The starting design is an 81-residue helical minibinder that lays its first two helices against a mostly helical patch of a bacterial metal-dependent hydrolase. All structures and binding effects here are predictions from computer-built interfaces, not measurements.

Target sequence: MSRKTSFNKATALKENVGKWATRIGVHPNRVQIQRMTKKWASCSTGGRICFSTDLLKEDRAFQEVVIVHELLHLRVPNHGKLFKSMMNAYLPHWETAVNGRVTRMCGY

Starting binder: MSERERRLAEILELLEENAEVLYEIFRHNGKSEGDDSFFRALARSLAKQIGPGEAAELEEAADEIYAYLLEIARRVERRRQ

This is the structural model for those sequences.
């Protein structure tokens, strides 16, 4: 992936994060994209969210699952029944969109 | 109490434990045009977690949970005034 193409994809991902943050009603303190091999994304208690550069290579539907999942941690910190139901409410078909890429999501 | 009633009670307690989060969602989403749809979708998803049932039973549970979501949101709102 060329440096210019990677910059454009990173910008598009951050714009999508902004749109979803507005829809969910959260304000992440900082959004970063960096090399991560074990997780698609991470979220700190301080509201910093990091996304893997590997995510830039994935389809839009999967990118949105990862984005919504991390943004919801700003409202609901655990992965219990409420978190799952909110995921279903925002993204009714999120399990299909994951399409077997669950391993790096379960690393949370 | 029946297993279904126990699971509903567990869900309602879960909502109480998260009352402030639910109020923030209500305030943000529930005031938009046509936008109690998120709380209805959330209620339907939670109702499915009670267990298998006929469509009418699922809708009844979803209606009960939805009403409880609204009650929680209004209760939190009153406390903050």

On binder helix 1, L14 and N18 meet the target's L82, V21 rests on R75, I25 touches M86, and H28 hydrogen-bonds to the backbone of T22 and G25. On helix 2, F38, A41, L42 and L46 cover the target's surface from L82 to Y90, while S45 and Q49 hydrogen-bond to its S85.

## Variant 1: position 21

Introducing V to D at position 21 sharply decreases predicted affinity. Valine lies against the target's R75, whereas aspartate finds no stable contact. An acid beside arginine sounds attractive, but this spot probably calls for nonpolar packing.

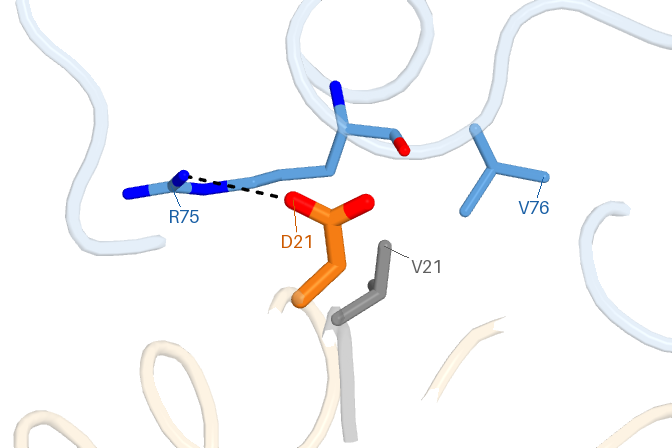
V to D at position 21 near target R75 and V76, with the old side chain gray, the new one orange and the target's residues blue. Throughout, dashed lines are the polar contacts of just the one model drawn; the discussion ignores those that don't recur across predictions.

## Variant 2: positions 24, 45, 46 and 49

Introducing E to D at position 24, S to G at 45, L to F at 46 and Q to W at 49 lowers predicted affinity. F46 extends leucine's contact with target S85 to K81 and L82. However, G45 and W49 give up their predecessors' hydrogen bonds, and glycine tends to destabilize helices. Those costs may outweigh the added packing.

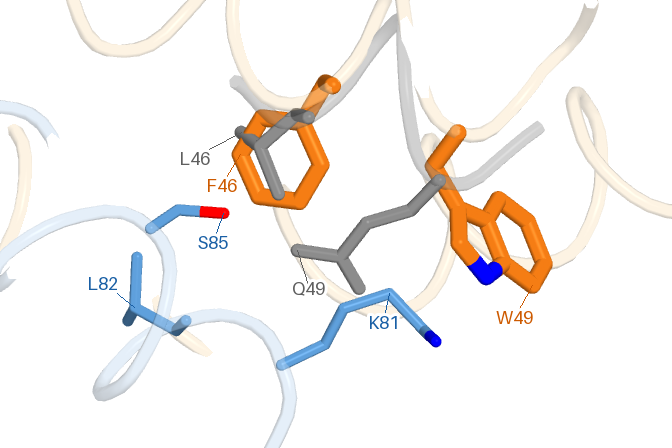
L to F at position 46 and Q to W at 49, with target K81, L82 and S85.

## Variant 3: positions 24, 38, 41 and 42

The binder is altered by E to R at position 24, F to G at 38, A to G at 41 and L to M at 42. Its modelled grip loosens greatly, and it cannot be placed reliably on the target. The glycines remove side chains that covered target M86, A89 and Y90, a plausible but unisolated cause.

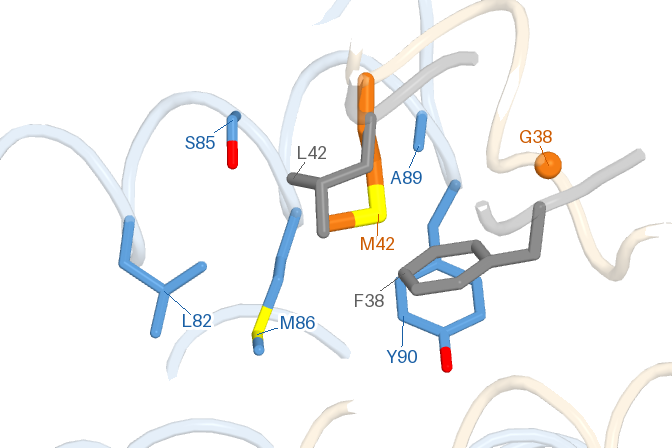
L to M at position 42 and F to G at 38, with target L82, S85, M86, A89 and Y90.

## Variant 4: positions 18, 28, 45 and 46

Relative to the best design so far, N to Y at position 18, H to W at 28, S to Y at 45 and L to H at 46 make the predicted interaction much weaker. Y18, Y45 and H46 all form hydrogen bonds, but the binder shifts. W28 lacks histidine's bonds to the target backbone, and the binder's L14, V21 and I25 each lose an original partner. The added bulk may not fit the earlier arrangement.

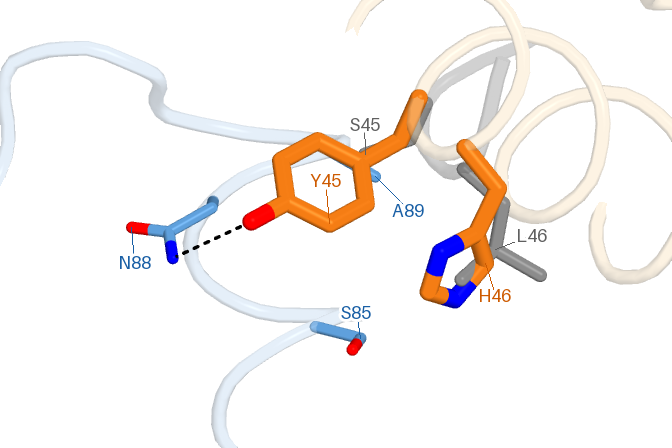
S to Y at position 45 and L to H at 46, with target S85, N88 and A89 and the old binder superimposed on the new pose.

## Variant 5: position 21

Incorporating V to L at position 21 is expected to leave affinity about the same. Leucine lies against target R75 just as valine does, suggesting that either aliphatic side chain serves. Valine stays.

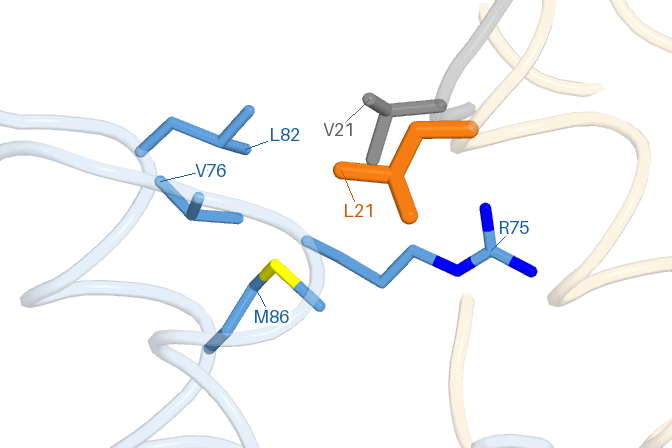
V to L at position 21, with target R75, V76, L82 and M86.

## Variant 6: position 14

In this binder, L to A at position 14 reduces predicted binding. Leucine reaches target K81 and L82, while alanine only grazes L82. A lone methyl group is probably too short to fill the gap.

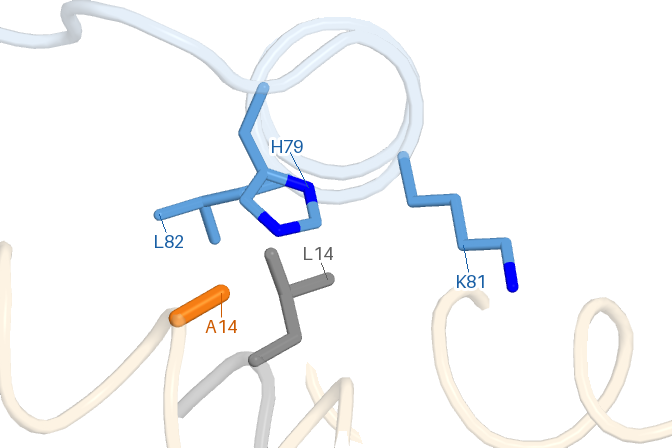
L to A at position 14, with target H79, K81 and L82.

## Variant 7: positions 14, 24, 25 and 28

Introducing L to I at position 14, E to K at 24, I to G at 25 and H to Y at 28 decreases computed affinity. The binder's I14 loses target K81, its K24 brings positive charge near target R75, and its G25 leaves target M86. Y28 keeps some packing but none of histidine's hydrogen bonds. Any of these could contribute.

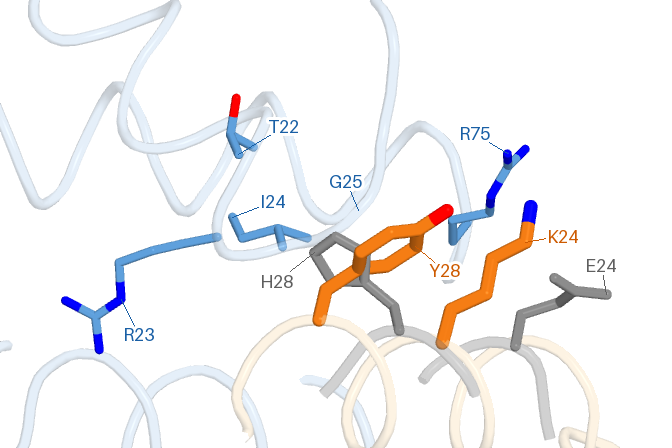
H to Y at position 28 and E to K at 24, with target T22, R23, I24, G25 and R75.

## Variant 8: position 41

Introducing A to G at position 41 lowers predicted affinity. Alanine's methyl group sits against target A89, which glycine hardly reaches. Losing that close fit, and perhaps some helix stability, likely explains the drop.

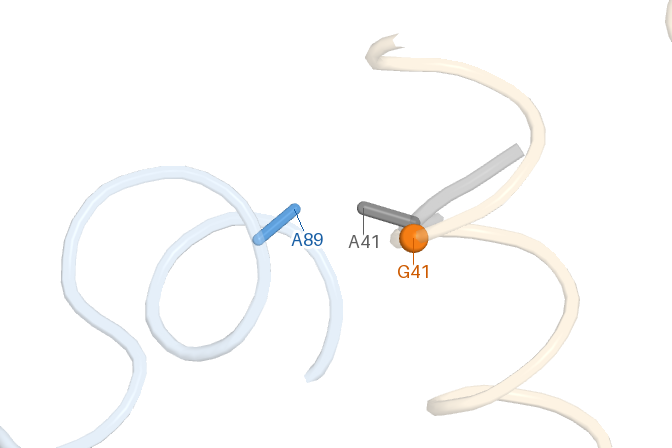
A to G at position 41, with target A89.

## Variant 9: position 29

The binder is altered by N to H at position 29, and its modelled grip tightens. Asparagine only brushes target R23 and Y90. Histidine both hydrogen-bonds to Y90 and lies against it, while the binder's H28 gains contact with target I24. A polar ring seems well suited to tyrosine, engaging both its hydroxyl and its aromatic surface. This becomes the best design so far.

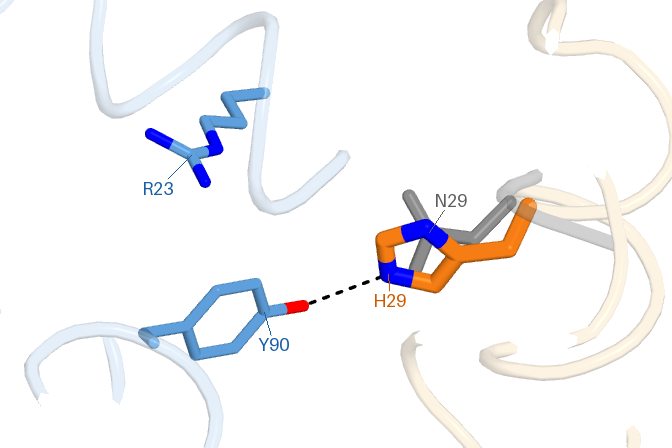
N to H at position 29, with target R23 and Y90.

## Variant 10: positions 21, 29, 38 and 45

Relative to the new best design, V to Y at position 21, H to K at 29, F to T at 38 and S to K at 45 make the predicted interaction far weaker. No trustworthy pose emerges, so the cause is uncertain. Both rings that met target Y90 are gone, and two lysines now approach a patch already rich in positive charge.

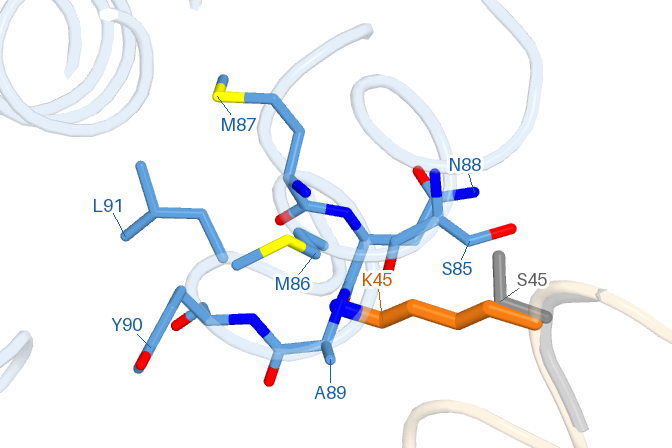
S to K at position 45, with target S85 through L91 and the variant overlaid on the earlier design's pose.

## Variant 11: position 38

Incorporating F to H at position 38 is expected to reduce affinity greatly, and the binder's placement becomes uncertain. Phenylalanine covers target A89 and Y90. Histidine is smaller and more polar, so this site apparently needs a broad hydrophobic surface, not just any ring.

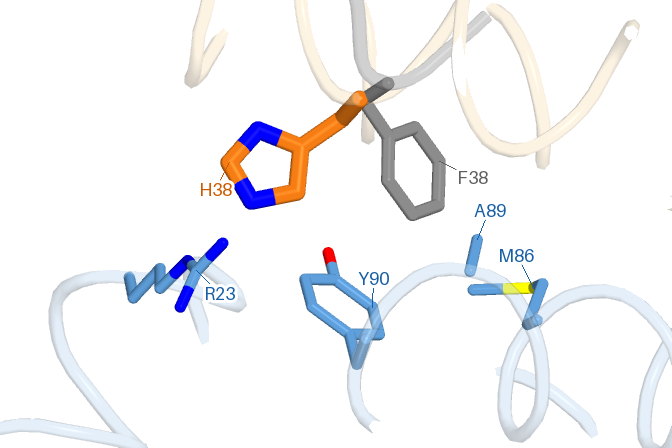
F to H at position 38, with target R23, M86, A89 and Y90.

## Variant 12: positions 14, 24, 38 and 49

In this binder, L to A at position 14, E to D at 24, F to Y at 38 and Q to L at 49 reduce predicted binding. Y38 preserves phenylalanine's packing and adds a hydrogen bond to the backbone of target M86. But A14, already unfavorable alone, loses its contacts, and L49 cannot hydrogen-bond to target K81 and S85. Tyrosine's own effect remains unknown.

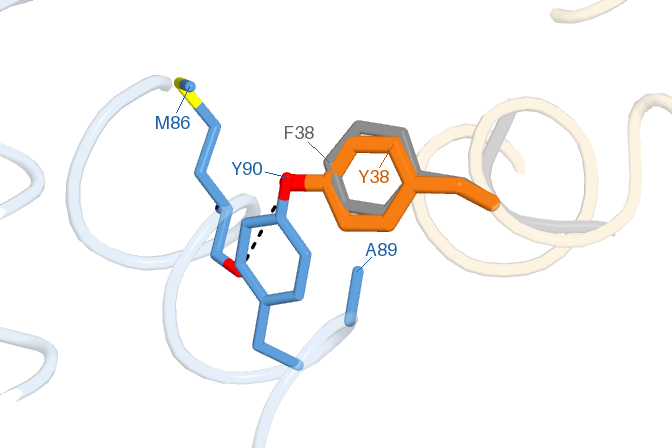
F to Y at position 38, with target M86, A89 and Y90.

## Variant 13: positions 11, 25, 28 and 38

Introducing I to L at position 11, I to F at 25, H to F at 28 and F to Y at 38 decreases predicted affinity. The binder's F25 reaches further, adding target I24 and L72, and Y38 again bonds to the M86 backbone. F28, however, cannot hydrogen-bond to the backbone of target T22, R23 and G25. The extra packing may not repay that loss.

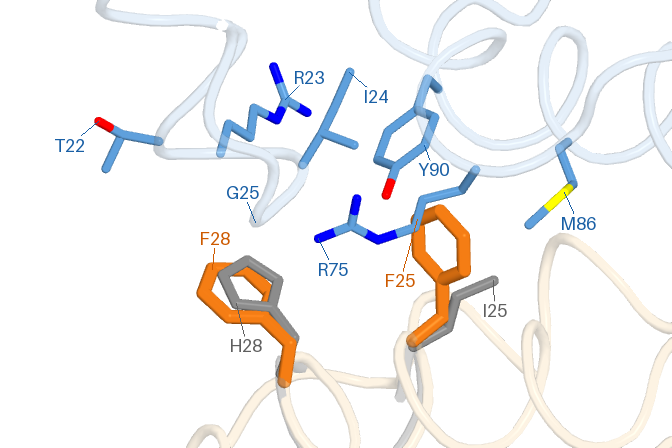
H to F at position 28 and I to F at 25, with target T22, R23, I24, G25, R75, M86 and Y90.

## Variant 14: position 46

Introducing L to E at position 46 lowers computed affinity. Glutamate still touches and hydrogen-bonds to target S85, but the binder's Q49 loses its hold on target K81. A charge here seems to disturb neighboring contacts.

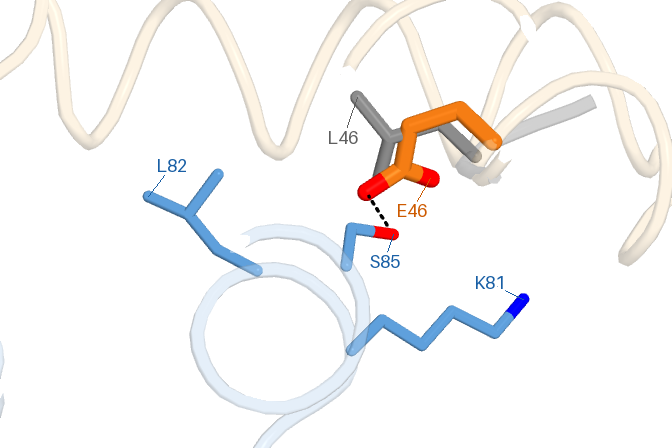
L to E at position 46, with target K81, L82 and S85.

## Variant 15: position 46

The binder is altered by L to K at position 46, and its predicted grip loosens greatly. Lysine also bonds to target S85, but the binder's S45 loses that residue and Q49 loses its bond to the target's K81 backbone. With both charges faring poorly, the site appears to prefer a nonpolar side chain.

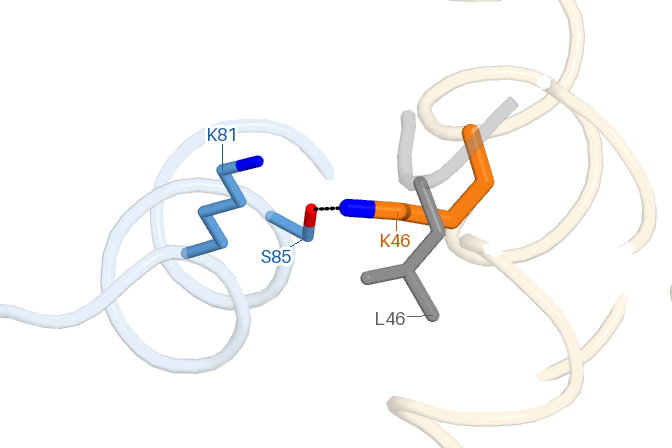
L to K at position 46, with target K81 and S85.

## Variant 16: positions 14, 45, 46 and 68

Relative to the best design so far, L to V at position 14, S to A at 45, L to F at 46 and Y to K at 68 make the predicted interaction stronger. F46 spans target K81, L82 and S85, perhaps compensating as V14 and L42 lose contact with L82. A45 gives up serine's hydrogen bonds but still rests on target S85. Position 68, on helix 3, makes no lasting target contact before or after.

F46 also appeared in variant 2, but here it has helix-friendly alanine next door and Q49 intact. That context may matter, though no mutation can be credited alone. All four are carried forward.

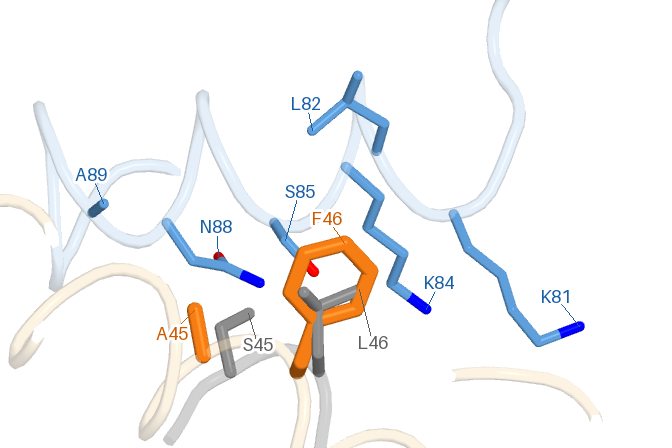
L to F at position 46 and S to A at 45, with target K81, L82, K84, S85, N88 and A89.

## The resulting design

Variant 16 is the best overall, combining its four mutations with H29 from variant 9. It is predicted to bind better than the start, through a confidently modelled interface.

Final binder: MSERERRLAEILEVLEENAEVLYEIFRHHGKSEGDDSFFRALARAFAKQIGPGEAAELEEAADEIYAKLLEIARRVERRRQ

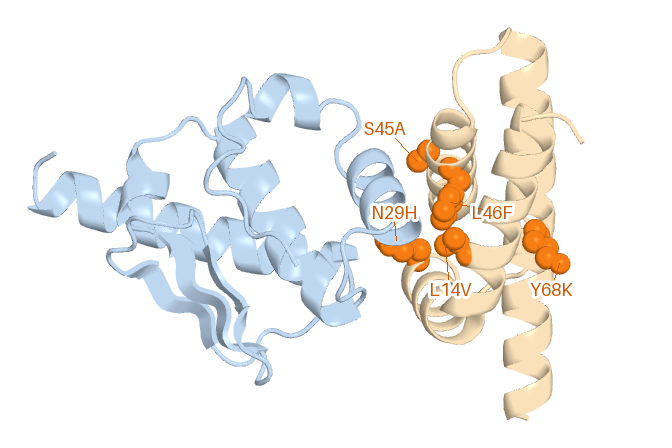
The whole final complex, with the target pale blue, the binder pale orange and side chains that differ from the start as orange spheres.

## What this target wants

The predictions favor nonpolar coverage of the target helix from K81 to Y90. On the binder, that means phenylalanine at 38 against A89 and Y90, alanine at 41, leucine at 42, and leucine or, in the right company, phenylalanine at 46. Position 45 looks best kept small, and 14 aliphatic and larger than alanine. Position 21 accepts valine or leucine, although it is not among the final design's main contacts, where I25 covers target R75 and M86.

Polar side chains are favored where they have specific partners: H29 with target Y90, H28 with the target backbone around T22 to G25, and Q49 with target K81 and S85. The evidence for the last two comes only from combined mutations.

The predictions argue against aspartate at 21, histidine at 38, glycine at 41 and either charge at 46. They also caution against trading established hydrogen bonds for bulk at 28 and 49.